# Editing a minibinder against a DUF1353 domain-containing protein

The target is a DUF1353 domain-containing protein: MNVRIVFVDTPLLVAMPFSGKYALSRDLELKYAMGDYTETVIIPTGFLTDGASIPKIAWSLIGTPFEPRFITAAIVHDYMCDNNWDVDVMSDIFKLLLQLSNVPSDVADLMYRAVYLYKSIV

The starting binder: SERIRRILRHYAAFADSGERLARKSGDPEVIRQVAEIRAELDALAELIRRGEATQAQKQRWFDGVMRIKDIALSPQLN

A model of the two together, with the target as the first chain:
Amino acid sequence: MNVRIVFVDTPLLVAMPFSGKYALSRDLELKYAMGDYTETVIIPTGFLTDGASIPKIAWSLIGTPFEPRFITAAIVHDYMCDNNWDVDVMSDIFKLLLQLSNVPSDVADLMYRAVYLYKSIV
Amino acid sequence: SERIRRILRHYAAFADSGERLARKSGDPEVIRQVAEIRAELDALAELIRRGEATQAQKQRWFDGVMRIKDIALSPQLN
Repeated sequence: MNVRIVFVDTPLLVAMPFSGKYALSRDLELKYAMGDYTETVIIPTGFLTDGASIPKIAWSLIGTPFEPRFITAAIVHDYMCDNNWDVDVMSDIFKLLLQLSNVPSDVADLMYRAVYLYKSIV
Repeated sequence: SERIRRILRHYAAFADSGERLARKSGDPEVIRQVAEIRAELDALAELIRRGEATQAQKQRWFDGVMRIKDIALSPQLN
């Protein structure tokens, strides 16, 4: 099914230095469409991005946890994995968010396929 | 099964994409490393296709996917 991004917030993160983690400092809204269906996802304030949640594939794919071009895609994908989204839908959204963040299409495609394969083995 | 066939289609596309990015880098060592790792992963993928891969073999396969990703992406991001 054709997935498209209608709207996504810019993430705001606060460092939690004594735990080595980052947390969302405000809710992150994602709205996406599949045909006539529209879904709104709210990732809540306090959502942790530390690698403690399974799966952590999005953080490992970016080579650094905080590359600005990847961070929105990584946060959304980690949340969707935690909440058992369909692998096809969450992988498509991951690729689209990379592209919206000006990741070249060939890089975004490689990363899309890697997250799909990771989710498929777990 | 259909799940396995989907996984292996995505793997083939991933491996092709990794080799294309390696060639784009113009670096013979990157091209060689990605091709070598792909050959190893294709052998593991065949075990997966036949339903004969152990969980350890599936993990090695994915570790190799991550190695290709790192090697192929490094020139693109620097």

Every structure and outcome here comes from computed predictions, not from measurements.

## Trial 1: Q59E and F62Y

Q: Do Q59E and F62Y sacrifice binding strength?

A: No, predicted strength is preserved. On binder helix 3, position 59 makes no steady contact before or after. Tyr62 keeps the phenylalanine's contacts with target Leu117, Tyr118 and Ile121 but gives up target Ile57, which binder Leu73 picks up. The starting design remains the reference, the best so far, on which the next trial is built.

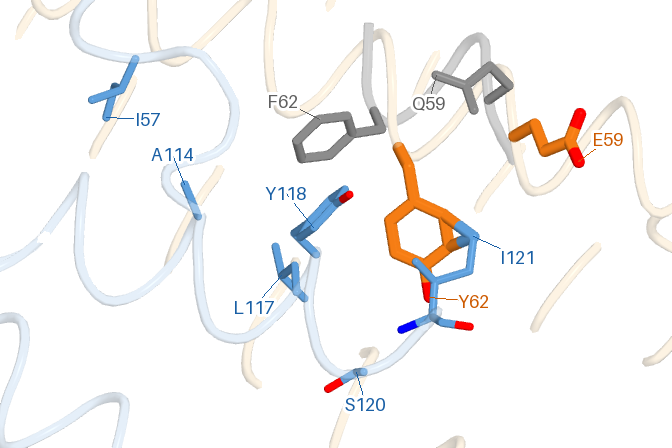
F62Y and Q59E, shown with target Ile57, Leu117, Tyr118 and Ile121; old side chains are gray, new ones orange and target residues blue. In every panel, a dashed line is a polar contact in that particular model; the text goes by what most predictions agree on, which may be fewer bonds.

## Trial 2: R3Y and L77D

Q: Judge the R3Y and L77D variant: does binding drop?

A: Yes, predicted binding drops sharply, and the binder cannot be placed reliably. In the reference, Arg3 on helix 1 hydrogen-bonds to the backbone of target Ser120, and Leu77 on helix 3 rests against target Phe70. Losing that bond or putting a charge beside the ring could each be responsible.

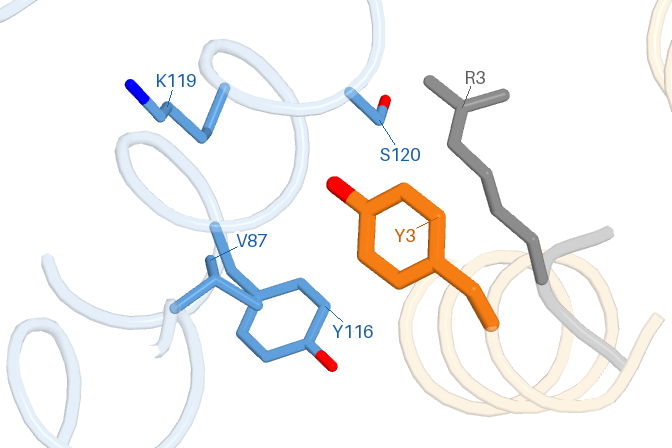
R3Y near target Tyr116, Lys119 and Ser120.

## Trial 3: Y11V and F14Q

Q: Could you say whether Y11V and F14Q are favourable for binding?

A: No, they are predicted to be strongly unfavourable, leaving no trustworthy pose. Both original helix 1 rings touch target Leu117, and binder Phe14 also covers target Leu110, Arg113 and Ala114. A small valine and a polar glutamine probably cover this largely nonpolar patch poorly.

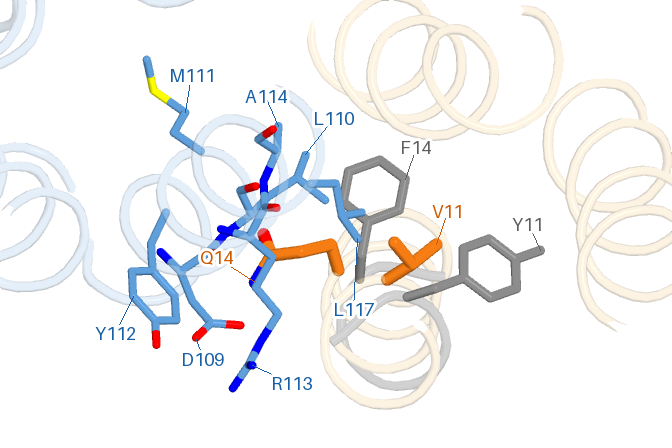
Y11V and F14Q laid onto the reference pose, near target Leu110, Arg113, Ala114 and Leu117.

## Trial 4: R6K and S74A

Q: What is the expected binding outcome of R6K and S74A?

A: Probably improved binding. On helix 1, Lys6 keeps the arginine's salt bridge to target Asp88 but loses its hydrogen bond to target Tyr116. On helix 3, Ala74 grazes target Leu61, where serine has no steady contact. These small shifts do not clearly explain the gain. Both edits enter the reference.

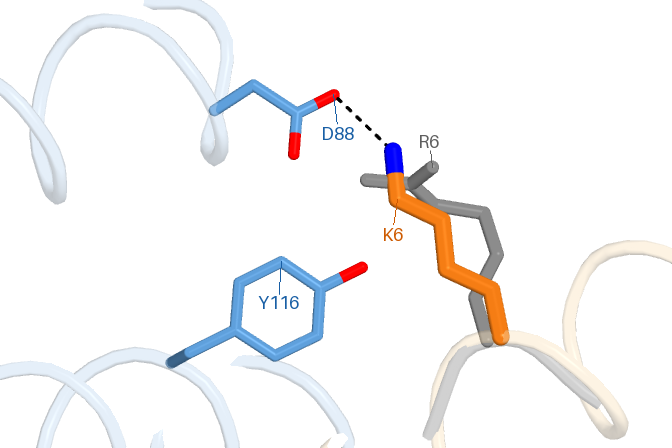
R6K beside target Asp88 and Tyr116.

## Trial 5: M66F

Q: Does M66F bring about stronger binding than the reference?

A: No, predicted binding weakens. On helix 3, Phe66 keeps the methionine's contact with target Ala114 and adds target Tyr118. Elsewhere, binder Leu77 gains target Leu61 while binder His10 loses target Tyr112. The rigid ring may fit less comfortably than flexible methionine.

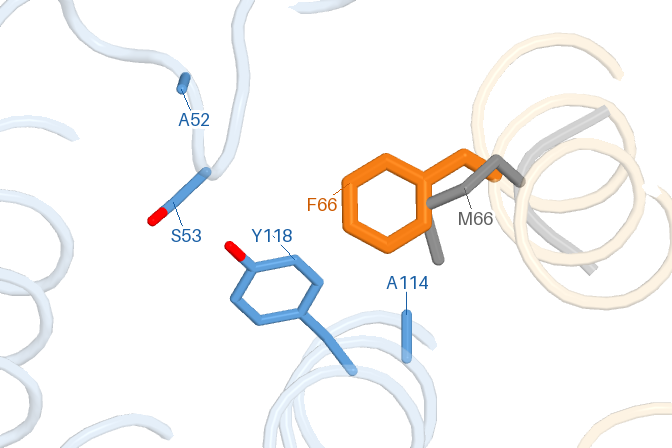
M66F near target Ala114 and Tyr118.

## Trial 6: L21R and W61Y

Q: Do L21R and W61Y sacrifice binding strength?

A: Yes, much of the predicted strength is lost, and no dependable pose emerges. In the reference, Leu21 on helix 1 meets target Asp106 and Leu110, while Trp61 on helix 3 covers target Leu117 and Ile121. Either the new charge or the smaller ring could spoil this packing.

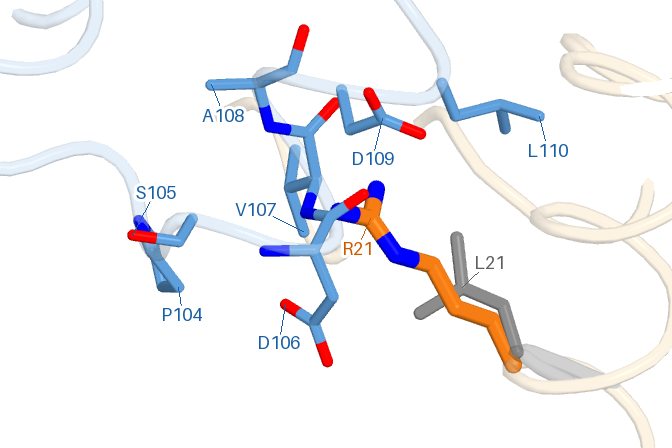
L21R laid onto the reference pose, near target Asp106, Val107 and Leu110.

## Trial 7: A13L

Q: Judge the A13L variant: does binding drop?

A: No, predicted binding holds steady. Alanine and leucine both lean on target Arg113 from helix 1, so the extra bulk finds no new partner. Binder Lys6 and Lys69 gain contacts with target Tyr116 and Ile57, respectively, without evident benefit. The reference keeps Ala13.

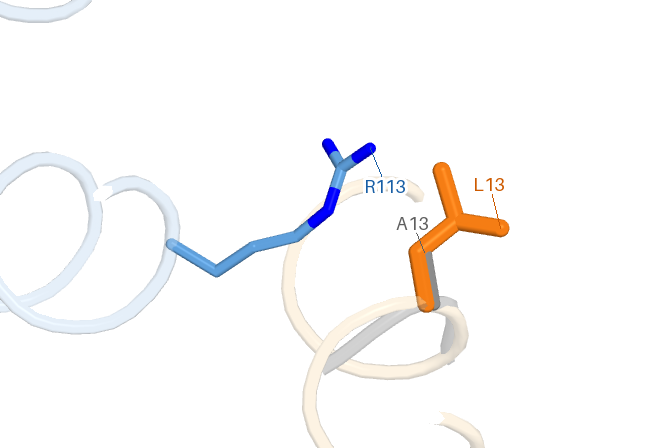
A13L beside target Arg113.

## Trial 8: F14L

Q: Could you say whether F14L is favourable for binding?

A: It is predicted to be neutral. Leucine reaches the same target residues, Leu110, Arg113, Ala114 and Leu117, suggesting that a nonpolar side chain can serve here without being aromatic. Other contacts shuffle: target Leu117, for example, gains binder His10 and loses binder Tyr11 and Val65. The reference keeps Phe14.

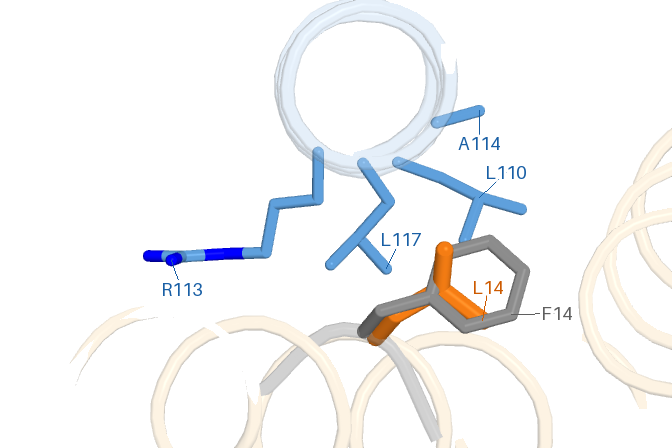
F14L against target Leu110, Arg113, Ala114 and Leu117.

## Trial 9: E19A and L73V

Q: What is the expected binding outcome of E19A and L73V?

A: Probably improved binding. On helix 3, the shorter Val73 keeps target Val107 and trades target Leu110 and Met111 for Phe70. The backbone of binder Leu77 also gains a hydrogen bond to target Arg69, so this end may seat better. Position 19 on helix 1 has no steady target contact, though alanine could stabilize the helix. Neither edit can take sole credit, and both join the reference.

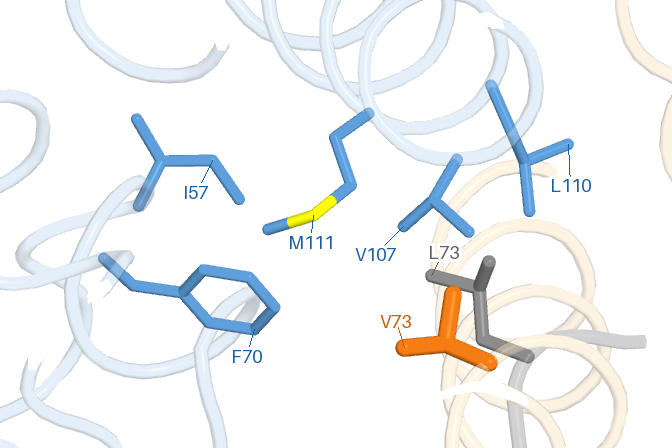
L73V among target Phe70, Val107, Leu110 and Met111.

## Trial 10: K6Y and K69Y

Q: Do K6Y and K69Y bring about stronger binding than the reference?

A: No, predicted binding weakens greatly, and the pose becomes uncertain. In the reference, Lys6 pairs with target Asp88, while Lys69 on helix 3 hydrogen-bonds to the backbone of target Leu61 and lies against it and target Leu110. Tyrosine cannot supply the salt bridge and may be too rigid to make the backbone bond.

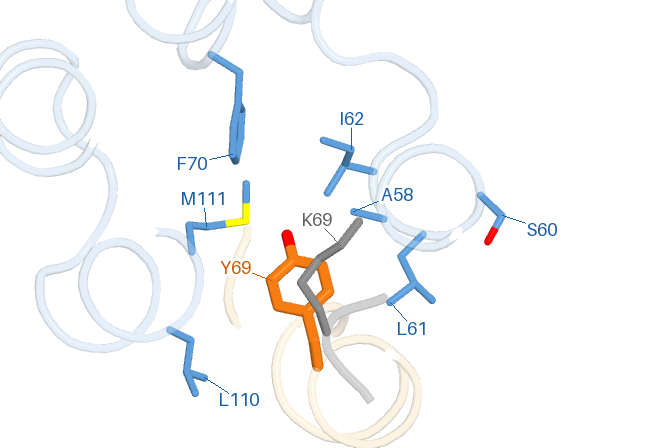
K69Y near target Ser60, Leu61, Leu110 and Met111.

## Trial 11: I7N and F14Y

Q: Do I7N and F14Y sacrifice binding strength?

A: Yes, predicted strength falls. Asn7 on helix 1 still touches target Ser120, and Tyr14 keeps the phenylalanine's partners. However, binder Arg3 loses its hydrogen bond to target Ser120, and binder Val65 leaves target Ala114. Both edits add polar groups that may be costly to bury.

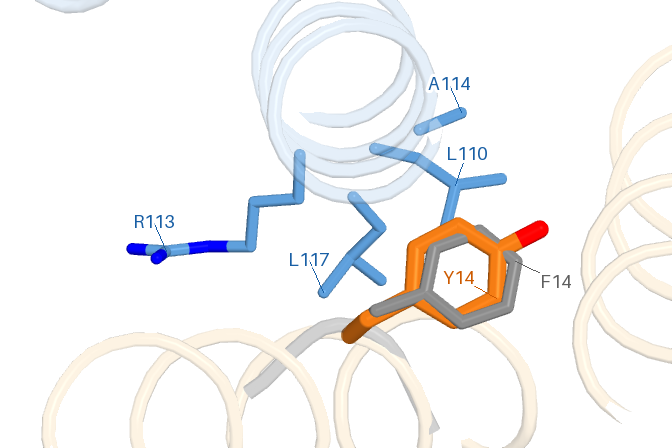
F14Y against target Leu110, Arg113, Ala114 and Leu117.

## Trial 12: K69F

Q: Judge the K69F variant: does binding drop?

A: Yes, predicted binding drops. Phe69 touches target Leu61, Leu110 and Met111 but cannot make the lysine's hydrogen bond to the target backbone. Binder Phe14 and Val65 also lose target Ala114. The position seems to prefer lysine's slim chain and polar tip to a ring.

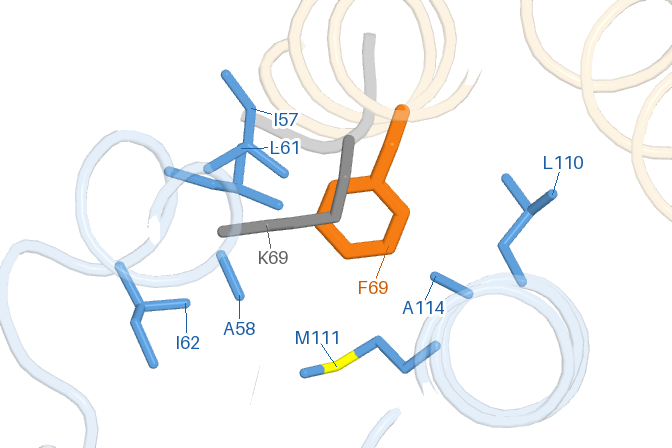
K69F among target Leu61, Leu110, Met111 and Ala114.

## Trial 13: K6R and H10Q

Q: Could you say whether K6R and H10Q are favourable for binding?

A: Together they are predicted to be neither favourable nor harmful. Arg6 stays against target Tyr116 but lacks the salt bridge to target Asp88. One turn along helix 1, Gln10 keeps the histidine's contacts with target Arg113 and Tyr116, and hydrogen-bonds to target Tyr112 instead of simply resting on it. Gain and loss may cancel, and the reference is unchanged.

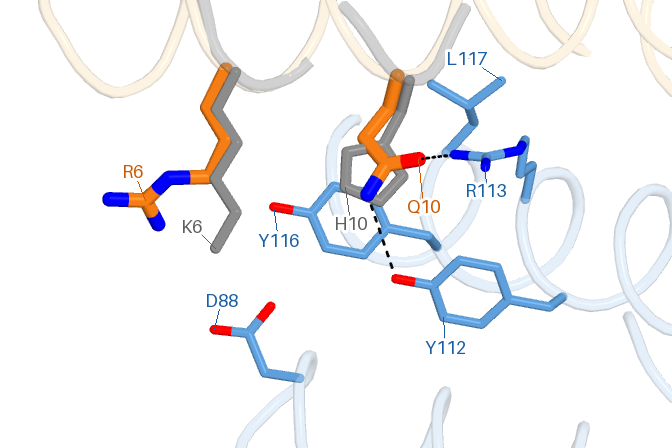
K6R and H10Q near target Asp88, Tyr112, Arg113 and Tyr116.

## Trial 14: F14N and K69R

Q: What is the expected binding outcome of F14N and K69R?

A: Probably greatly diminished binding. Small, polar Asn14 keeps target Arg113 and Leu117 but no longer reaches Leu110 or Ala114. Binder Arg69 touches those two instead, abandoning target Leu61 and its backbone hydrogen bond. Binder Trp61 also loses target Leu117. Either edit could account for the damage.

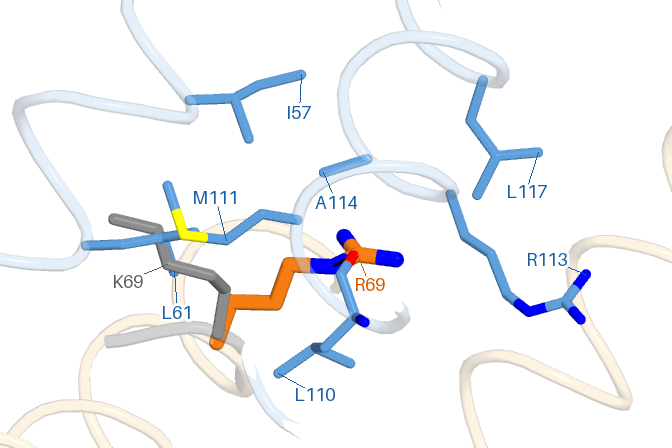
K69R near target Leu61, Leu110 and Ala114.

## Trial 15: F14Y and V73F

Q: Do F14Y and V73F bring about stronger binding than the reference?

A: No, predicted binding is far weaker, with no reliable placement of the binder. Phe73 may crowd the spot where valine meets target Phe70 and Val107, while Tyr14 would bring a hydroxyl to a mostly nonpolar patch. Neither edit is tested alone.

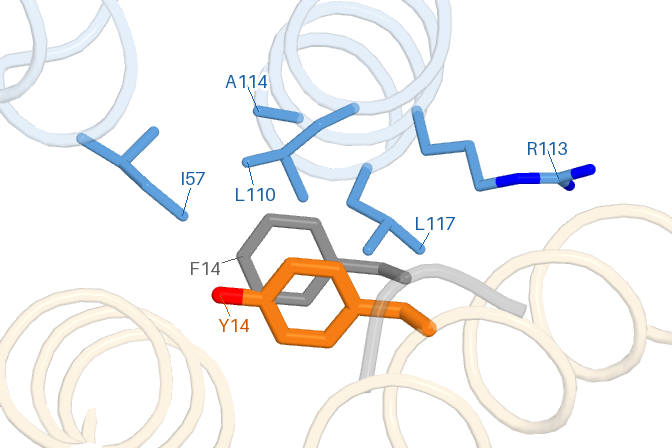
F14Y shown with target Ile57, Leu110, Ala114 and Leu117.

## Trial 16: F62A

Q: Does F62A sacrifice binding strength?

A: No, predicted strength improves. Ala62 keeps target Tyr118 and exchanges target Leu117 for Val122. Binder Gln59 gains a hydrogen bond to target Tyr118, and binder His10 and Met66 reach target Leu117 and Ala114, respectively, although binder Lys69 loses target Leu110. Removing the ring may let helix 3 settle closer, something the earlier tyrosine would not offer. F62A joins the reference.

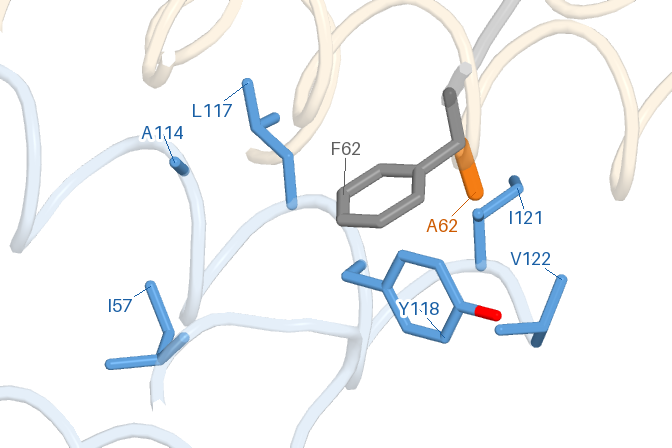
F62A near target Leu117, Tyr118 and Val122.

## The resulting design

The best design in the series combines R6K, E19A, F62A, L73V and S74A: SERIRKILRHYAAFADSGARLARKSGDPEVIRQVAEIRAELDALAELIRRGEATQAQKQRWADGVMRIKDIAVAPQLN

It is predicted to bind far better than the start, and its interface is modelled with confidence.

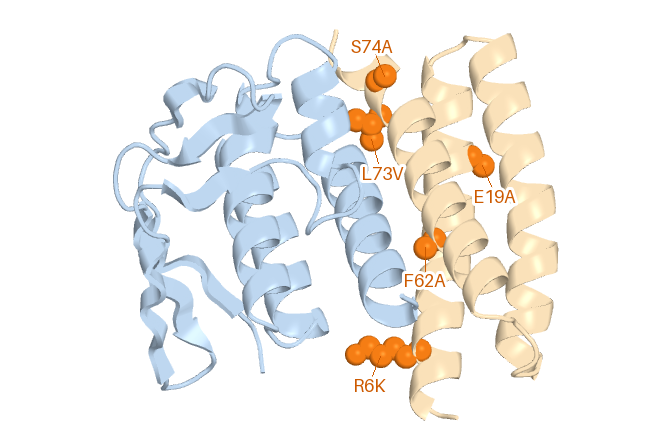
The whole final complex, with the target pale blue, the binder pale orange and side chains that differ from the start as orange spheres.

## What this target wants

The predictions favour nonpolar cover over the target helix bearing Leu110, Ala114 and Leu117. Binder position 14 accepts phenylalanine or leucine, with Tyr11, Leu21, Trp61, Val65 and Met66 extending the patch. Smaller can be better: alanine is favoured at binder position 62, as is valine at 73 when paired with E19A.

Around this core, the favoured design uses Lys6 and Lys24 for salt bridges to target Asp88 and Asp106, and Arg3, Gln59 and Lys69 for hydrogen bonds to target Ser120, Tyr118 and Ser60, respectively. Its Leu77 lies against target Phe70.

The predictions disfavour phenylalanine at binder positions 66 and 69. They also argue against polar residues at 14, charges at 21 or 77, and a bulky ring at 73, though these warnings rest on paired edits.